Designing a minibinder for a propanediol dehydratase subunit

The surface covered by this binder was made mostly of loops, with a short piece of strand and a little helix. It offered aromatic rings, leucines and prolines, interspersed with polar side chains and exposed backbone. It belonged to the medium subunit of propanediol dehydratase from Veillonella, and the sequence used may be just one domain of that protein.

Target sequence: MEVIIAPKPTIMIYHHPNVSVETIQDLLFGIEEEGIPYSLEARAASDDILLMADEASHASALSVGVGCSADTLVLSYKNLPPHQFIYRLRNYKQAKQTMRALGANAARLVKGNPFKTDPGLEVAF

Starting binder, 63 residues: QRPNLRKLFEMTDEYAKDNGIDDDEFDDIIEFLLNALPGYKDDPELKAEADELFKEFKKRRKQ

Co-folded model of the target and the binder:
């Protein structure tokens, strides 16, 4: 009888193919600092970043997704409508501290801990 | 800045209608998101506002 080990549940990050890990490193640091694992997957580029983030949230066993275009990051939760975000950050390359806060908030959503506030984050509610 | 609790309830209500979510799961989703809001746990005015919205949306779902 073989033991089957299921893959570890992660926050799912879907990103355009041209977005490098280096470019979003502060997002990843924010998630890592909160102690939640993540997965990265390149997806065909789309102008609909909100949908990409929603799809990531549905692919995530932790129900939390991030969509990542060349200039925009979106945090989404599986149990919200598909074109709704929780947080959005435009022009993230110029806002590394805010990108890090977005990552922390993805992990805090998983844990049910209160979000960090950051003036650069566009908030849905 | 003060969170928009009505918006949170409206977004979740839209999701619930589109996916056939029952009242218990609706309440669970809302409570989960409320507890992620900065300062919600320690703000009696926000908690009172949320309580009124829970009542309001329960009525809406019965109509």
């Amino acid at each position: 009888m073989e033991v089957i080990i299921a893959p570890k549940p992660t926050i799912m990050i879907y990103h355009h193919p041209n977005v490098s890990v280096e470019t979003i490193q502060d997002l990843l640091f924010g998630i890592e600092e909160e102690g939640i694992p993540y997965s990265l997957e390149a997806r065909a580029a789309s102008d609909d970043i909100l949908l990409m983030a929603d799809e990531a949230s549905h692919a995530s066993a932790l129900s939390v997704g991030v969509g990542c275009s060349a200039d925009t990051l979106v945090l989404s939760y599986k149990n919200l409508p598909p074109h709704q975000f929780i947080y959005r950050l435009r022009n993230y390359k110029q806002a590394k501290q805010t990108m890090r806060a977005l990552g922390a908030n993805a992990a805090r959503l998983v844990k049910g801990n209160p979000f960090k506030t950051d003036p650069g984050l566009e908030v849905a509610f | 800045q003060r969170p928009n609790l009505r918006k949170l309830f409206e977004m979740t209500d839209e999701y619930a209608k589109d996916n056939g979510i029952d009242d218990d799961e609706f309440d669970d989703i809302i409570e989960f998101l409320l507890n992620a809001l900065p300062g919600y746990k320690d703000d009696p005015e926000l908690k009172a506002e949320a309580d009124e919205l829970f009542k309001e949306f329960k009525k809406r779902r019965k109509q």

The binder's first helix lay along the target's Asn79, Leu80, Pro81, Gln84, Ala124 and Phe125. Its second helix and the following loop covered Tyr77, Leu109, Gly112, Phe115 and Thr117. Throughout, residues numbered 63 or lower belong to the binder, and those from 77 up belong to the target.

All structures and outcomes here were computed from models of the interface, and none was measured. Each mutant was made from the running best and compared with it.

1. Y15H with A36M gave a better predicted binder. On the second helix, Ala36 had touched only the target's Phe115. Met36 kept that contact and its backbone hydrogen bond, and also reached Arg108, Leu109, Gly112 and Asn113. His15 stayed against Asn79, Leu80 and Pro81 but lost the tyrosine's hydrogen bond to Asn79. The methionine's wider coverage was a plausible source of the gain, though neither mutation was tested alone. Both were carried forward.

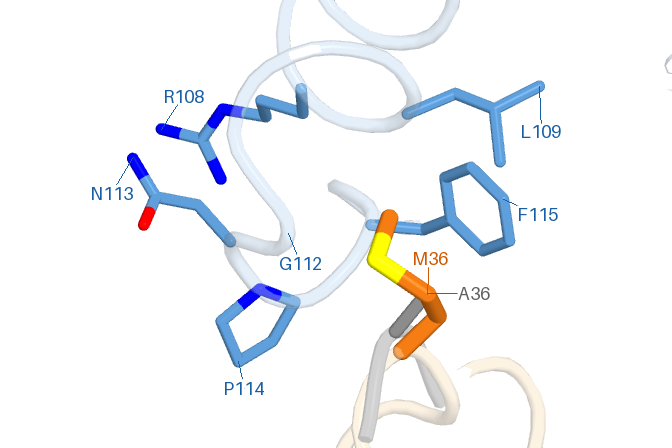
A36M beside the target's Arg108, Leu109, Gly112 and Phe115, with the old side chain in gray, the new one in orange and target residues in blue. Only one of the repeated predictions is pictured each time, with dashes for its possible hydrogen bonds; the text follows the consensus of the predictions, so the two can differ.

2. F32I and N35M sharply reduced predicted binding. Phe32, on the second helix, had spanned the target's Tyr77, Leu109 and Gly112. The smaller isoleucine traded Gly112 for Ile86, while Met35 reached Phe115. The binder shifted: His15 gained hydrogen bonds to the target's backbone, but Asn4 left Phe125 and Met11 left Leu80 and Ala124. The new contacts apparently did not make up for the old.

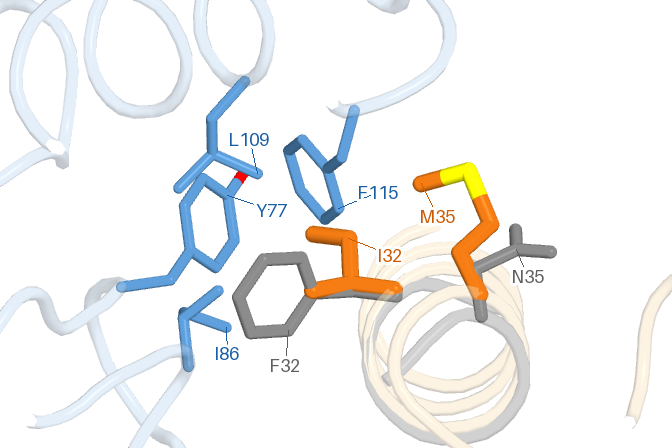
F32I and N35M with the target's Tyr77, Ile86, Leu109 and Phe115, the old binder laid onto the new pose.

3. The mutant carrying P3R and N4L was a far poorer predicted binder and could not be placed reliably on the target. In the loop before the first helix, Pro3 had grazed Phe125 and Asn4 had rested against it. Proline and asparagine often help start a helix, so replacing them may have unsettled this end of the binder.

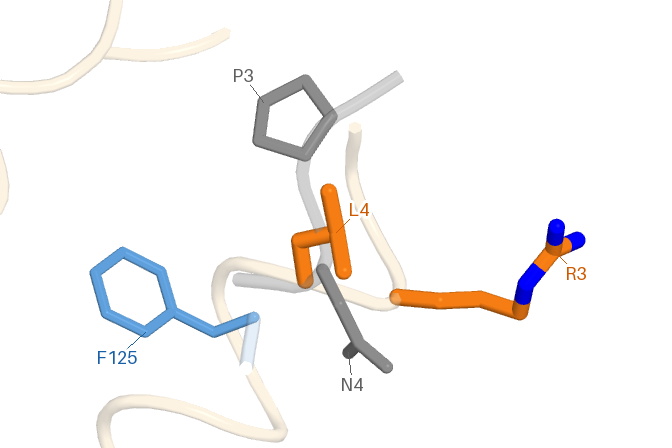
N4L and P3R near the target's Phe125.

4. L8M together with L33R was expected to hurt badly, and the model found no convincing arrangement for the complex. Leu8 on the first helix had touched the target's Phe125, and Leu33 on the second had met Tyr77 and Leu80. Methionine is a mild substitute for leucine, so a charge among those hydrophobic neighbors seemed the likelier problem.

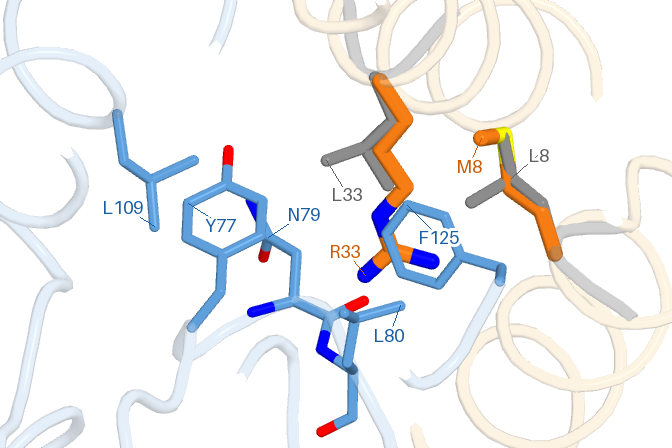
L33R and L8M near the target's Tyr77, Leu80 and Phe125, the mutant laid onto the earlier design's pose.

5. With M36R and K58R, predicted binding was essentially unchanged. Arg36 gave up the target's Arg108 and Asn113 but stayed against Leu109, Gly112 and Phe115, and added a hydrogen bond to Leu109's backbone. Its long stem and polar tip may together have stood in for methionine. Position 58, on the third helix, made no lasting contact either way. The running best kept Met36 and Lys58.

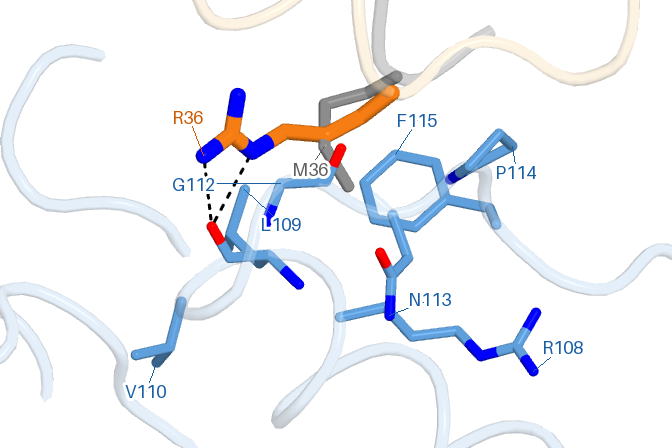
M36R among the target's Arg108, Leu109, Gly112 and Phe115.

6. Combining M11S and I29S produced a much poorer predicted binder. From the first helix, Met11 had bridged the target's Leu80, Pro81, Gln84, Ala124 and Phe125. Serine reached only Gln84, with which it formed a hydrogen bond. On the second helix, Ser29 hardly met Asn79, where isoleucine had rested. One new hydrogen bond probably could not replace so much nonpolar contact.

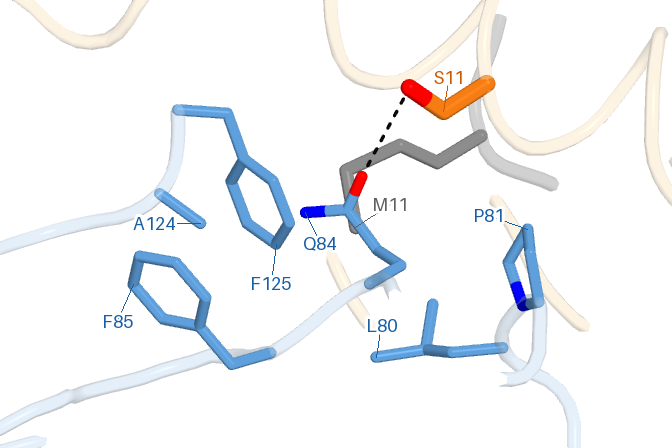
M11S facing the target's Leu80, Pro81, Gln84 and Phe125.

7. E14D and L33I lowered predicted binding steeply, although both were conservative. On the first helix, the shorter Asp14 lost glutamate's contact with the target's Pro81. Ile33 kept Tyr77 but exchanged Leu80 for Phe125, and Met11 slipped off Ala124. Side-chain length and branching seemed to matter even when the chemistry stayed the same.

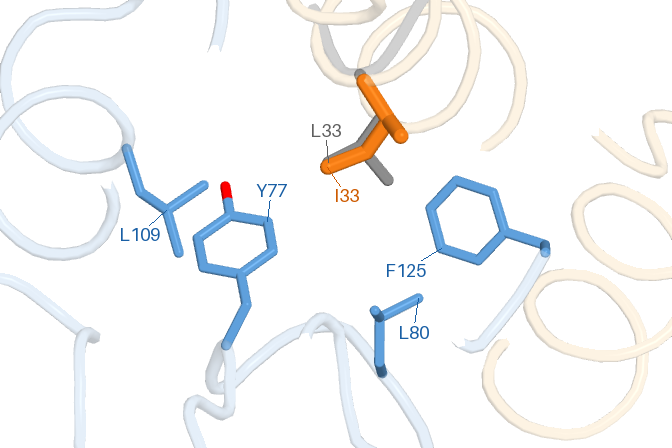
L33I with the target's Tyr77, Leu80 and Phe125.

8. M11F paired with P38Q was expected to hurt. Phe11 kept most of methionine's partners but lost the target's Leu80, as did Leu33, perhaps because a rigid ring fitted less closely than a flexible chain. In the loop after the second helix, Pro38 had lain against Phe115 and Thr117. Glutamine replaced those contacts with a hydrogen bond to Phe115's backbone.

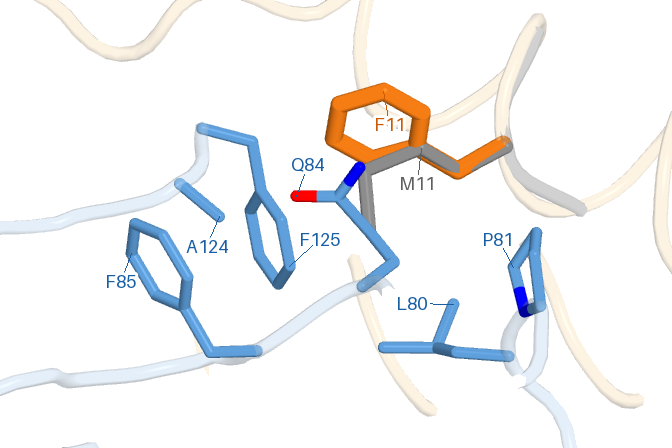
M11F beside the target's Leu80, Gln84, Ala124 and Phe125.

9. Predicted binding fell a long way with H15W and M36A, and the binder's position became uncertain. Alanine was too short for methionine's reach toward the target's Arg108, Leu109, Gly112 and Asn113. Tryptophan brought a larger ring to the site where His15 had met Asn79, Leu80 and Pro81. Without a dependable structure, the role of each remained unclear.

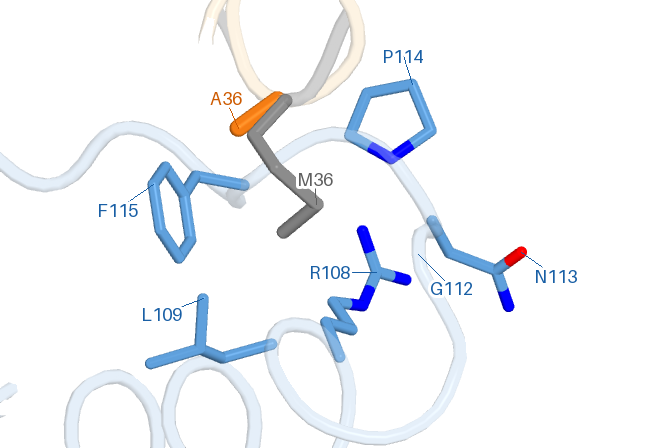
M36A near the target's Arg108, Leu109 and Phe115, the mutant laid onto the earlier design's pose.

10. L33R and L37K made a far poorer predicted binder, with no trustworthy model of the complex. Leu33 had touched the target's Tyr77 and Leu80, and Leu37, just past the second helix, had touched Phe125. Both mutations put positive charges at hydrophobic contacts, where shedding water would probably be costly.

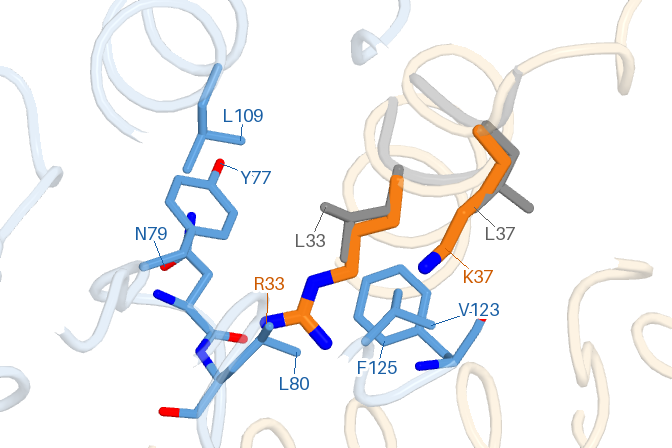
L33R and L37K near the target's Tyr77, Leu80 and Phe125, the mutant laid onto the earlier design's pose.

11. L8K plus N35Q was expected to hurt severely, and again no reliable placement emerged. Asn35, on the second helix, had only brushed the target's Pro114, and glutamine is a similar residue. Replacing Leu8 with a charged side chain beside Phe125 looked like the greater disturbance, though the pair could not be separated.

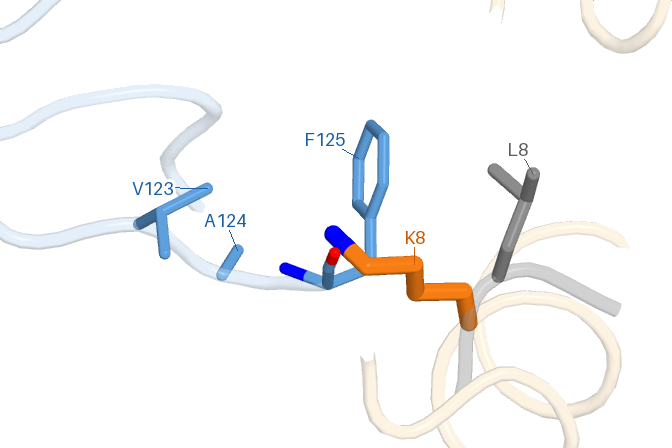
L8K near the target's Ala124 and Phe125, the mutant laid onto the earlier design's pose.

12. E14D with M36K greatly reduced predicted binding. Asp14 scarcely reached the target's Pro81. Lys36 kept Leu109 and Phe115 and formed a hydrogen bond to Lys111's backbone, but lost Arg108, Gly112 and Asn113. Leu33 also left Leu80. Since arginine had been tolerated at position 36, charge alone was an unlikely explanation. Lysine's thinner coverage, the shorter Asp14, or both may have been responsible.

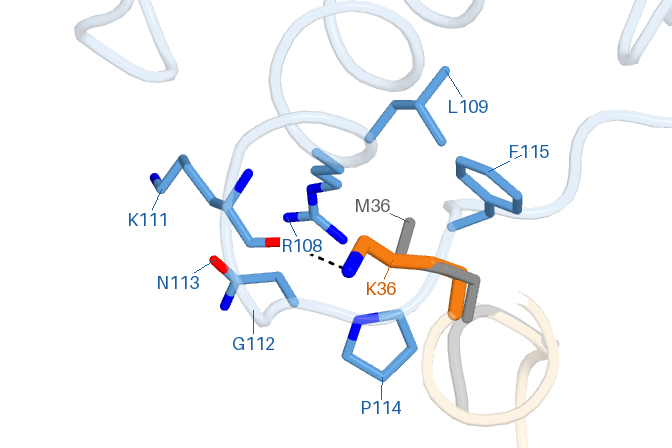
M36K with the target's Leu109, Lys111, Gly112 and Phe115.

13. T12V and L37I improved predicted binding. On the first helix, Val12 only skimmed the target's Leu80, as threonine had, and Ile37 rested against Phe125, as leucine had. Met11 even lost Pro81, and Leu33 lost Leu80, so the contacts did not explain the gain. Swapping threonine's hydroxyl for a methyl may have suited the nonpolar surroundings. This mutant became the running best, keeping both mutations.

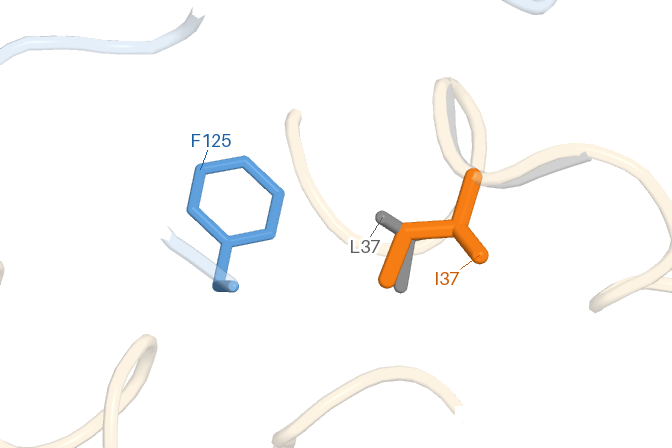
L37I against the target's Phe125.

14. The K7F and L33N mutant was a much poorer predicted binder, and its docking could not be resolved with confidence. Lys7, on the first helix, had leaned on the target's Phe125, and Leu33 on Tyr77. Phenylalanine could in principle pair with another ring, but any such benefit may have been outweighed by a small polar side chain at position 33.

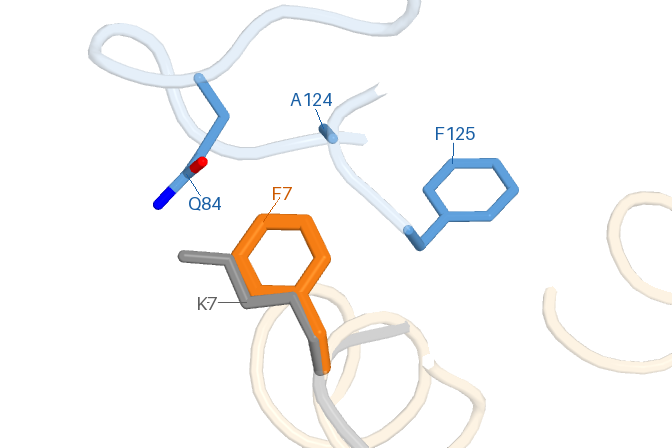
K7F near the target's Gln84, Ala124 and Phe125, the mutant laid onto the earlier design's pose.

15. K17R and K58R left predicted binding about where it was. These positions, on the first and third helices, had no persistent contact with the target before or after, and both mutations preserved the charge. Neither was carried forward.

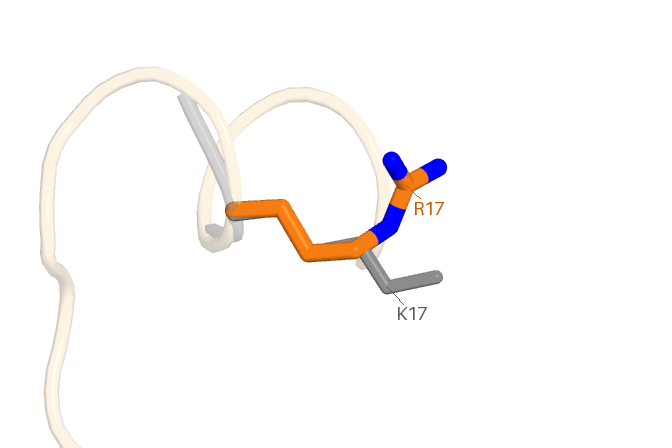
K17R, with no target residue close enough to be drawn.

16. F32H alongside I37Q was expected to hurt a great deal. His32 still met the target's Tyr77 and formed a hydrogen bond to Leu109's backbone, but lost phenylalanine's snug contact with Leu109 and Gly112. Gln37 remained against Phe125, and Lys7 gained a hydrogen bond to Ala124's backbone. Polar groups seemed poor substitutes for hydrophobic ones here, even when they stayed in contact.

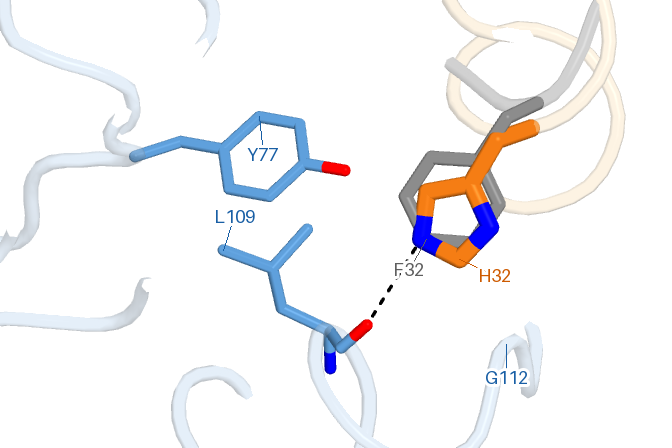
F32H with the target's Tyr77, Leu109 and Gly112.

17. H15W and M36A, now made alongside Val12 and Ile37, again gave a far poorer predicted binder. This time the complex could be modelled. Trp15 kept histidine's partners and added a hydrogen bond to the backbone of the target's Lys78, whereas Ala36 retained only Phe115. That pointed toward the loss of methionine's reach, without clearing the tryptophan.

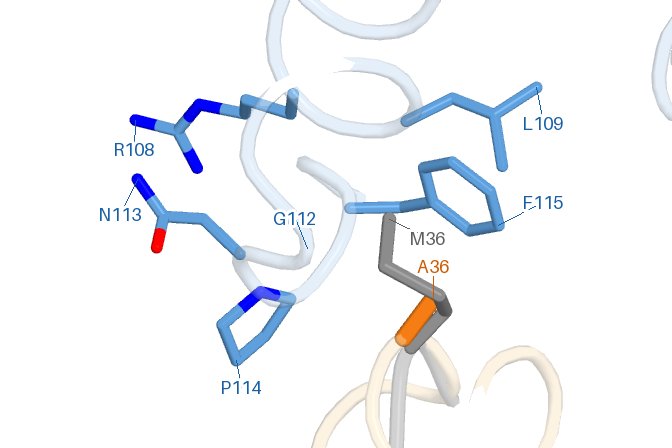
M36A facing the target's Arg108, Leu109, Gly112 and Phe115.

18. Predicted binding was heavily reduced by L8F and F32M. Phe8 touched the target's Phe125 as leucine had, but Met11 lost that contact, possibly crowded out by the larger ring. Met32 held only Tyr77, giving up Leu109 and Gly112, and Met36 lost Arg108. Hydrophobicity alone did not appear to reproduce the fit of Phe32.

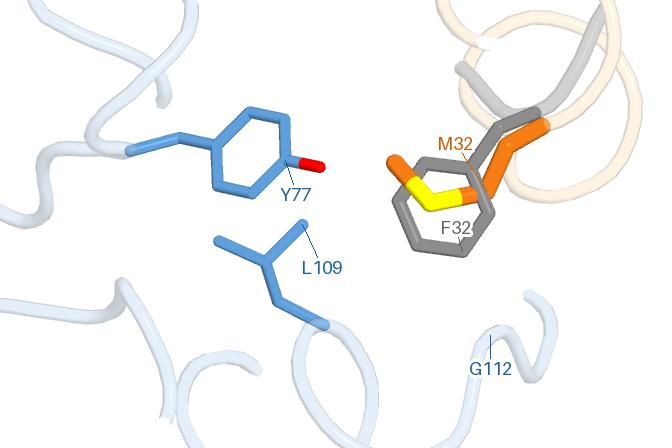
F32M beside the target's Tyr77, Leu109 and Gly112.

19. M11F with F32I yielded a much poorer predicted binder. Phe11 gained the target's Pro81 but again missed Leu80. Ile32 made only glancing contact with Tyr77 and lost Leu109 and Gly112. The drop was larger than in the earlier M11F mutant, consistent with a need for the ring at position 32, although the backgrounds and accompanying mutations differed.

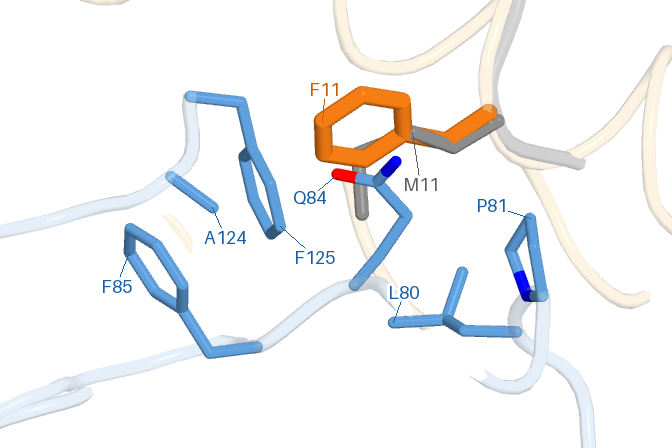
M11F among the target's Leu80, Pro81, Gln84 and Phe125.

The best design overall was mutant 13, which differed from the start by T12V, Y15H, A36M and L37I. It was a far better predicted binder than the starting design, and its interface was modelled with confidence.

Final binder: QRPNLRKLFEMVDEHAKDNGIDDDEFDDIIEFLLNMIPGYKDDPELKAEADELFKEFKKRRKQ

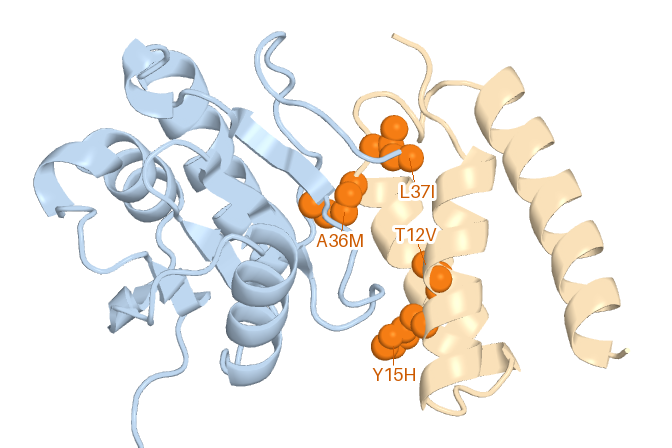
The whole final complex, with the target in pale blue, the binder in pale orange and the side chains that differ from the start as orange spheres.

The predictions favored close, largely hydrophobic coverage of this target, though paired mutations made each position's preference an inference. On the binder's second helix, they favored phenylalanine at 32 across the target's Tyr77, Leu109 and Gly112, and leucine at 33 against Tyr77. Position 36 suited a long side chain reaching Leu109 and Gly112 while its backbone bonded to Phe115. Methionine served there, and arginine did about as well.

Around the target's Phe125, the favored arrangement was Asn4, Lys7, Leu8, Met11 and Ile37, with the flexible Met11 also bridging to Leu80 and Gln84. Along the target's Asn79 to Pro81 stretch, the best design used Val12, His15, Ile29 and Glu14, which also formed a hydrogen bond to His83. Pro38 covered Phe115 and Thr117.

The predictions argued against charged or polar replacements at 8, 33 and 37, against shortening 11, 14, 29 or 36, and against giving up the phenylalanine at 32. Lysine at 36, phenylalanine at 11 and changes to Pro3 and Asn4 also appeared only in poorer predicted binders. New hydrogen bonds seldom made up for lost nonpolar contact, and conservative swaps away from the interface brought no predicted gain.